Reshaping a nanobody against a molluscan FHA domain

The surface this nanobody covers belongs to an FHA domain-containing protein from Mollusca. It combines an exposed strand edge, a neighboring hydrophobic strand and loop flanked by acidic residues, and a helical stretch.

Target sequence: MLFMGREECDIVVKSQTVDKRHAVITFDHYLDKFKIKDLSTVNGTYVNDARIHDQEYVALDHMDSLRLGYDILFEIIHTIQEWMS

Starting nanobody: QVQLVESGGGLVQPGGSLRLSCAASGFTFSKSQMNWYRQVPGQGLEWVTSISSRGRTLYADSVKGRFTVSRDNPKSTVSLQMNSLKPEDTGVYYCMAKEIGKIIEEHWGQGTQVTVSS

This is the structural model for those sequences.
Amino acid sequence: MLFMGREECDIVVKSQTVDKRHAVITFDHYLDKFKIKDLSTVNGTYVNDARIHDQEYVALDHMDSLRLGYDILFEIIHTIQEWMS
Amino acid sequence: QVQLVESGGGLVQPGGSLRLSCAASGFTFSKSQMNWYRQVPGQGLEWVTSISSRGRTLYADSVKGRFTVSRDNPKSTVSLQMNSLKPEDTGVYYCMAKEIGKIIEEHWGQGTQVTVSS
Repeated sequence: MLFMGREECDIVVKSQTVDKRHAVITFDHYLDKFKIKDLSTVNGTYVNDARIHDQEYVALDHMDSLRLGYDILFEIIHTIQEWMS
Repeated sequence: QVQLVESGGGLVQPGGSLRLSCAASGFTFSKSQMNWYRQVPGQGLEWVTSISSRGRTLYADSVKGRFTVSRDNPKSTVSLQMNSLKPEDTGVYYCMAKEIGKIIEEHWGQGTQVTVSS
């Protein structure tokens, strides 16, 4: 489980548009995929520029882009794998 | 130390073109995501475009088809070609570098003024 947010998270995003605890990434062993959930944030969490529903897990694919508020991260699966190594 | 220096701004008539450049130093440019933001008078900071370390690009809807972002990793530069400029494109354009790690750091340039007016 990787928490993402402006402070005191596993992945720290130093941006004023990002909540202190903004999103969480987990691995679903049944689907063999990473999934992301928004933690009821002010500015939202977006997968491929589409806002996901809060508190609902959305599966991530290899080439997906992630946005927390106004902070864009390309190729999120590749980035997660780099964070875990 | 990290430095980002924007250049290429100026005054241009509607329909004209400008090319902005951002020279970077003090960090691993080839592994960084590069971004252009603008501060439009009377509005807050607006995202314009981003380019990944691998060259994948994204554009705000307001600039798609008119602006092209590119990077030159050997020269540690990112460029923004702005065509078909409109008065609403007026603002201060900032280059921002995002170093991707467990702590995602943002480095900002000083900005360059773009004015689109008759």

All structures and binding effects described here are computed predictions, with none measured in a laboratory. Residues are numbered sequentially along each chain, without an antibody numbering scheme.

At the start, the binder's CDR2 surrounds target F74, while CDR3 pairs with the backbone of target V12. Each round is compared with the baseline, the best design so far.

In round 1, carrying R54F/K102V, the binder is predicted to bind less well than the baseline. In CDR2, R54 forms a salt bridge with target E75 and touches H78, while K102 in CDR3 lies against target I11 and W83. Losing positive charge may hurt on this acidic surface, but the variant cannot be placed reliably, so neither substitution can be blamed.

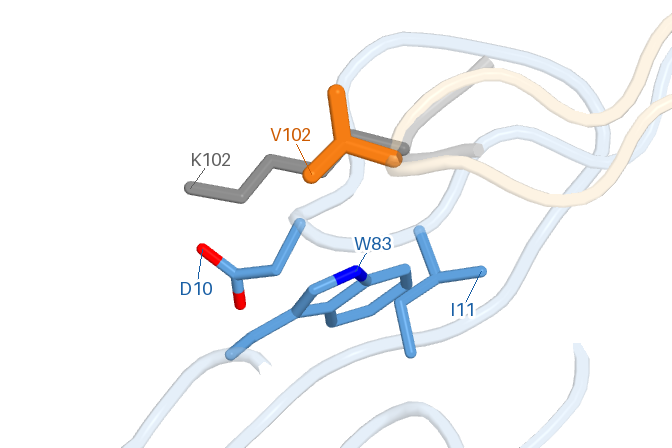
K102V near target D10, I11 and W83, with the old side chain in gray, the new one in orange and target residues in blue. Throughout, dashed lines are the polar contacts of just the one model drawn; some don't hold up in repeat predictions, and the text doesn't count them.

In round 2, adding L58Y/K102R/I103V is expected to make binding tighter. In CDR2, L58 touches only target F74, whereas tyrosine also reaches M63 and hydrogen bonds to E75. In CDR3, R102 keeps the backbone bond to target V12 and the contact with W83, and V103 touches target V12 as well as K14. The broader coverage plausibly outweighs a lost bond from binder R56 to target M63, though no substitution is isolated. All three enter the baseline.

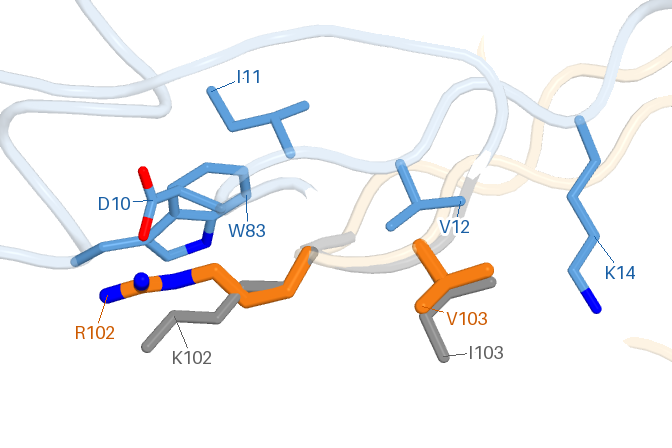
K102R/I103V beside target I11, V12, K14 and W83.

If I104Y is introduced, in round 3, the predicted verdict is impairment. This CDR3 side chain rests against target V13 and L73, and tyrosine adds I11 and W83. Elsewhere, however, binder R54 loses its salt bridge to target E75, and binder Y58 fits less closely against that glutamate. The local gain may come at CDR2's expense, and the baseline stands.

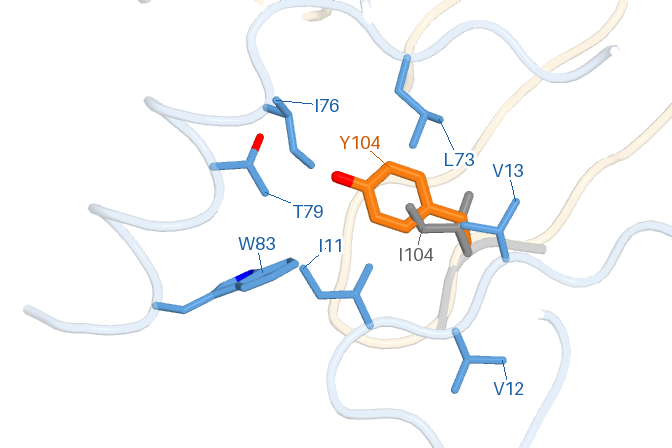
I104Y among target I11, V13, L73 and W83.

Round 4 models R54Q/G101F, which appears to impair binding severely. In the baseline, binder R54 forms salt bridges with target E75 and E82, and G101 in CDR3 only grazes target I11 and W83. Glutamine gives up the charge, and phenylalanine may crowd a turn suited to glycine. With no dependable pose, both explanations remain guesses, and the pair is dropped.

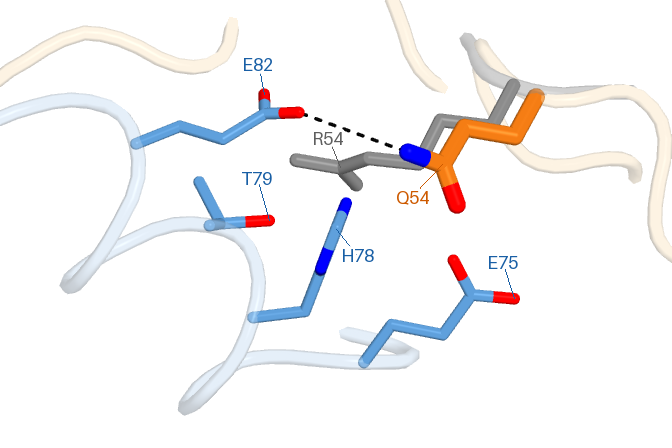
R54Q near target E75, H78 and E82.

Under K98Y/I104Y, in round 5, the interface is predicted to become stronger. In CDR3, Y98 replaces lysine's salt bridge to target D71 with a hydrogen bond and stays against L73. Binder Y104 now meets target I11, V13, L73 and I76. Since I104Y alone does worse on the same baseline, K98Y makes the difference, perhaps by helping the other ring settle. K98Y is not tried alone, and both are carried forward.

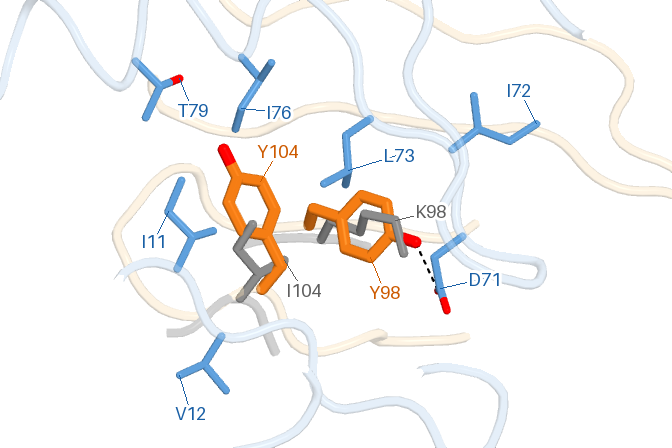
K98Y/I104Y with target I11, D71, L73 and I76.

Carrying S52T/E106A, the binder of round 6 is greatly improved in predicted binding. In CDR2, threonine keeps serine's hydrogen bond to target E75 and, with its extra methyl group, nestles against F74 and E75. In CDR3, E106 sits close to target D71, whereas alanine makes no lasting contact. A closer fit and relief of charge repulsion may both contribute, and the pair joins the baseline.

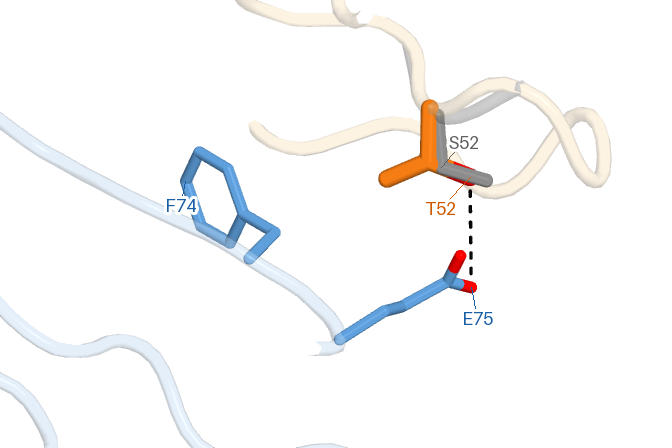
S52T beside target F74 and E75.

In round 7, adding R54Y should tighten binding, according to the prediction. Tyrosine gives up the salt bridges to target E75 and E82 but still lies along E75 and H78. Binder S53 takes over from T52 in hydrogen bonding to target E75, and binder I100 gains contact with it too. This rearrangement seems to repay the lost charge, and Y54 is kept.

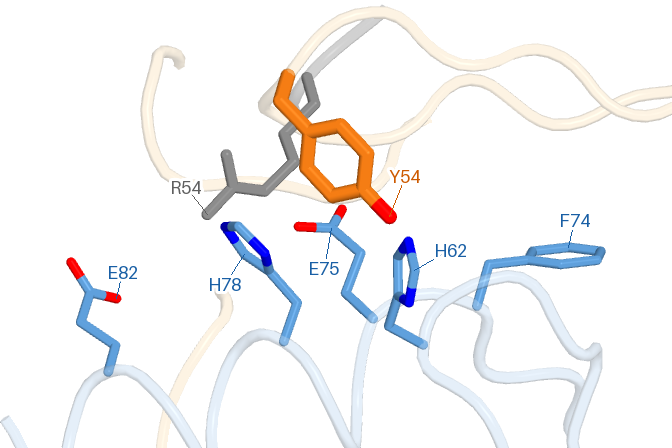
R54Y near target E75, H78 and E82.

If R56S/I100M/Y104W is introduced, in round 8, the prediction is a large impairment. Serine in CDR2 nearly loses arginine's contact with target M63, and methionine in CDR3 keeps target E75 but lets go of T79. Tryptophan preserves the backbone pairing while trading target I11 for E75. These losses may add up, and none of the substitutions is retained.

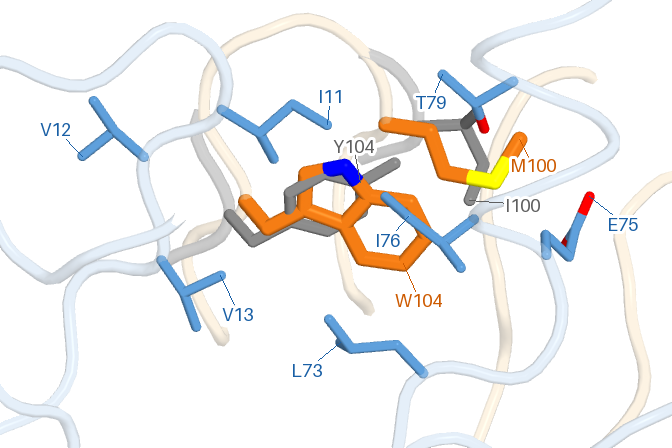
I100M/Y104W among target I11, L73, E75 and T79.

What is modeled in round 9 is Y54Q/Y58G/I100V, and it appears to weaken binding sharply. Binder Q54 no longer reaches target H78, G58 loses the bond to target M63 and most contact with F74, and V100 retains only target T79. The bonds from binder S53 to target E75 also vanish. Stripping the rings from CDR2 is a likely cause, and the baseline is unchanged.

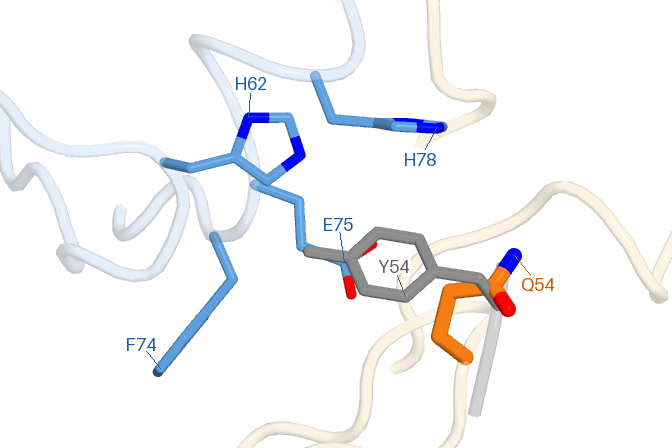
Y54Q near target F74, E75 and H78.

Under T52K/Y104S, in round 10, the interface is expected to become much weaker. Binder T52 fits against target E75, and binder Y104 covers the hydrophobic patch around target V13 and L73. Lysine may be too long for the first site and serine too small for the second, but no trustworthy complex emerges to show it. Both are discarded.

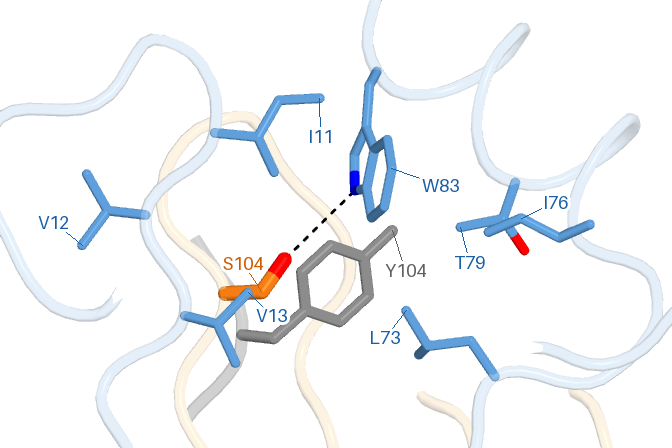
Y104S among target I11, V13, L73 and I76.

Carrying R56Q/I100V, in round 11, the binder is predicted to bind about as well as the baseline. Glutamine preserves the contact with target M63, and valine those with target E75 and T79. Neither arginine's charge nor isoleucine's extra carbon seems essential, which points further toward the lost tyrosines in round 9. The baseline keeps R56 and I100.

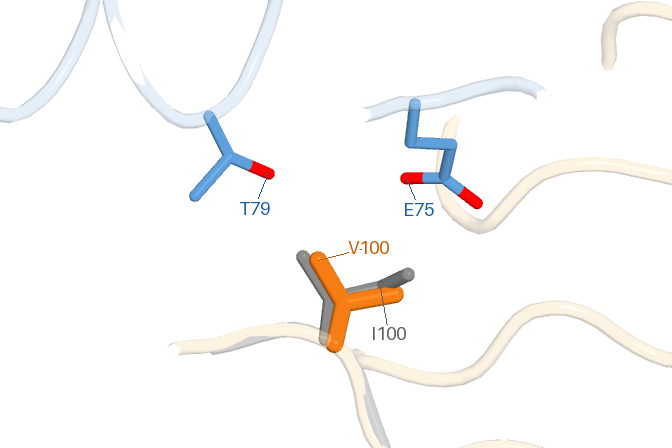
I100V beside target E75 and T79.

In round 12, adding Y104Q is expected to make binding far weaker. Glutamine maintains the backbone bonds to target V12 and K14 but loses I11, L73 and I76. Hydrogen bonds from binder Y58 and Y98 also disappear, and new contacts with target W83 do not compensate. This lone substitution suggests that the patch needs a hydrophobic partner, and Y104 stays.

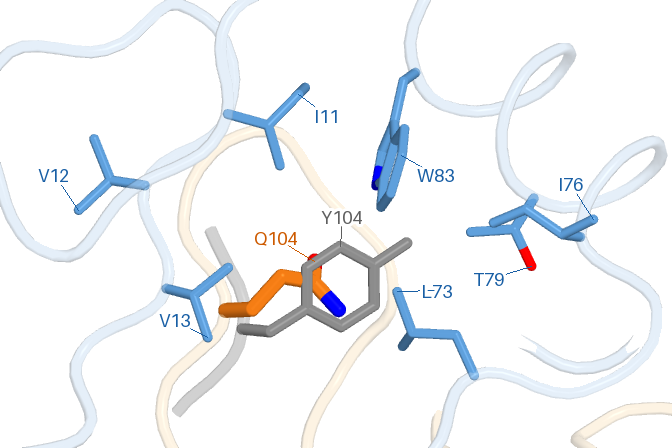
Y104Q among target V13, L73, I76 and W83.

If S32R/Y98F is introduced, in round 13, the computed verdict is severe impairment. S32 in CDR1 only brushes target E75, while binder Y98 hydrogen bonds to target D71. Phenylalanine lacks the hydroxyl for that bond, and arginine may be too bulky. The variant's placement is too uncertain to separate these ideas, and it is set aside.

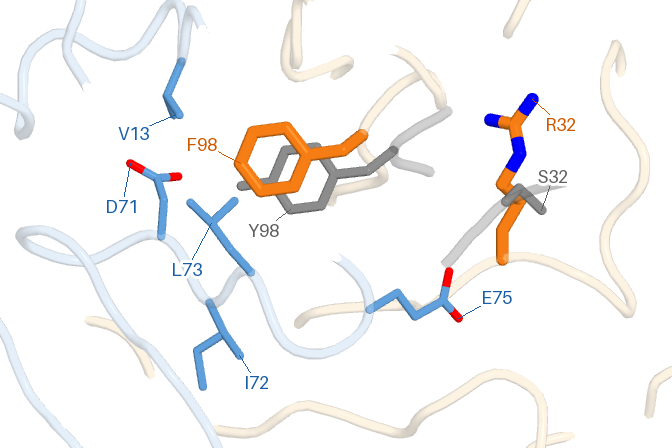
S32R/Y98F with target D71, L73 and E75.

Round 14 models R102L/E105W, which appears to impair binding greatly. Binder L102 still meets target V12 and W83, and W105 in CDR3 touches target K14 as glutamate does. Binder V103 loses target K14, but other contacts form, so the contacts do not explain so large a drop. The baseline keeps its charged residues.

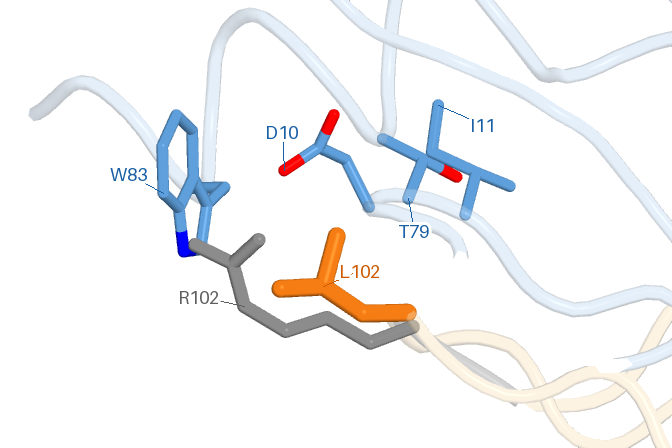
R102L near target D10, I11 and W83.

Under S50T, in round 15, the modeled interface becomes weaker. Both side chains touch target F74 from CDR2, and the contacts show no change that accounts for the result. There may simply be little room for another methyl group, and serine remains.

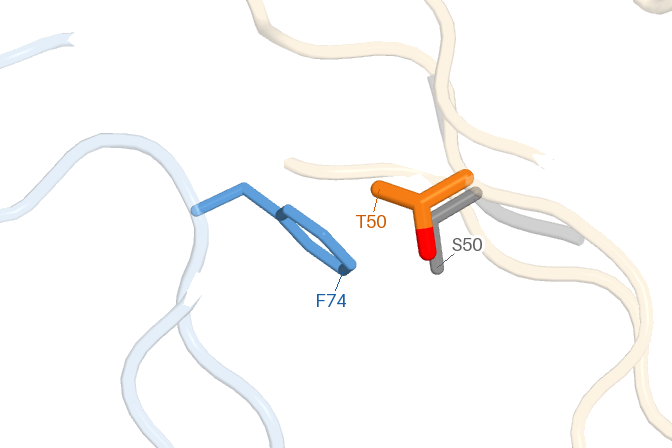
S50T beside target F74.

Carrying S50V/R102Y/E105M, the binder of round 16 is heavily impaired in predicted binding. The baseline residues touch target F74, W83 and K14, respectively, but the variant finds no convincing position. Valine branches like threonine, and the other substitutions remove the same charges as in round 14, so either earlier problem may recur. None is adopted.

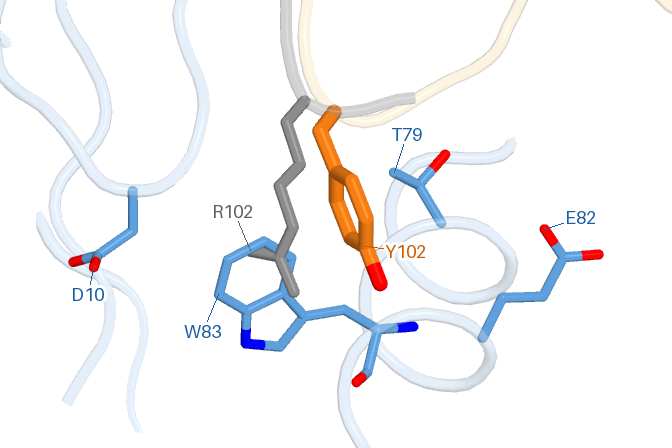
R102Y near target D10, E82 and W83.

The best design overall is the one from round 7. It carries S52T/R54Y/L58Y/K98Y/K102R/I103V/I104Y/E106A and is predicted to bind far better than the start, with a confidently modeled interface.

Final nanobody: QVQLVESGGGLVQPGGSLRLSCAASGFTFSKSQMNWYRQVPGQGLEWVTSITSYGRTYYADSVKGRFTVSRDNPKSTVSLQMNSLKPEDTGVYYCMAYEIGRVYEAHWGQGTQVTVSS

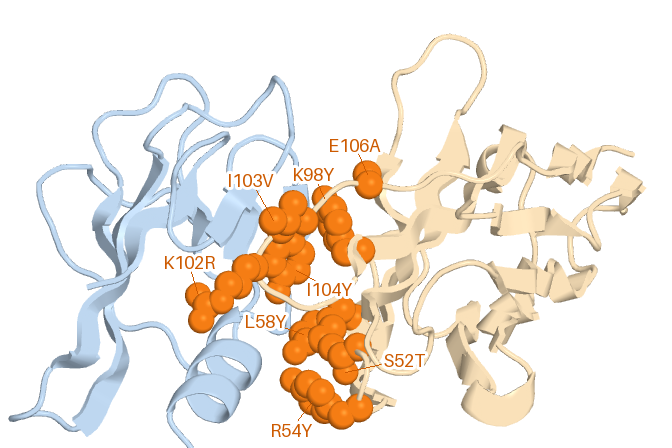
The whole final complex, with the target in pale blue, the binder in pale orange and side chains that differ from the start as orange spheres.

Against this target, the predictions favor a CDR3 whose backbone at positions 102 and 104 pairs with target V12 and K14. Its side chains should cover target I11, V13, L73 and I76. Binder Y104 does this best among the residues tried, provided Y98 accompanies it, hydrogen bonding to target D71. Near that aspartate, a small neutral residue at binder position 106 looks preferable to an acid, although that change is seen only together with S52T.

In CDR2, the predictions favor compact hydroxyl-bearing residues, S50, T52 and S53, around target F74 and E75, flanked by binder Y54 against target H78 and binder Y58 reaching target M63. Binder positions 56 and 100 tolerate glutamine and valine, which preserve their contacts.

The clearest things to avoid are a flexible polar side chain at binder position 104 and branching at 50. Less certainly, because the evidence comes from combined substitutions, the predictions disfavor bulk at 32, 52 or 101, loss of the CDR2 rings or the Y98 hydroxyl, and hydrophobic replacements for R102 and E105.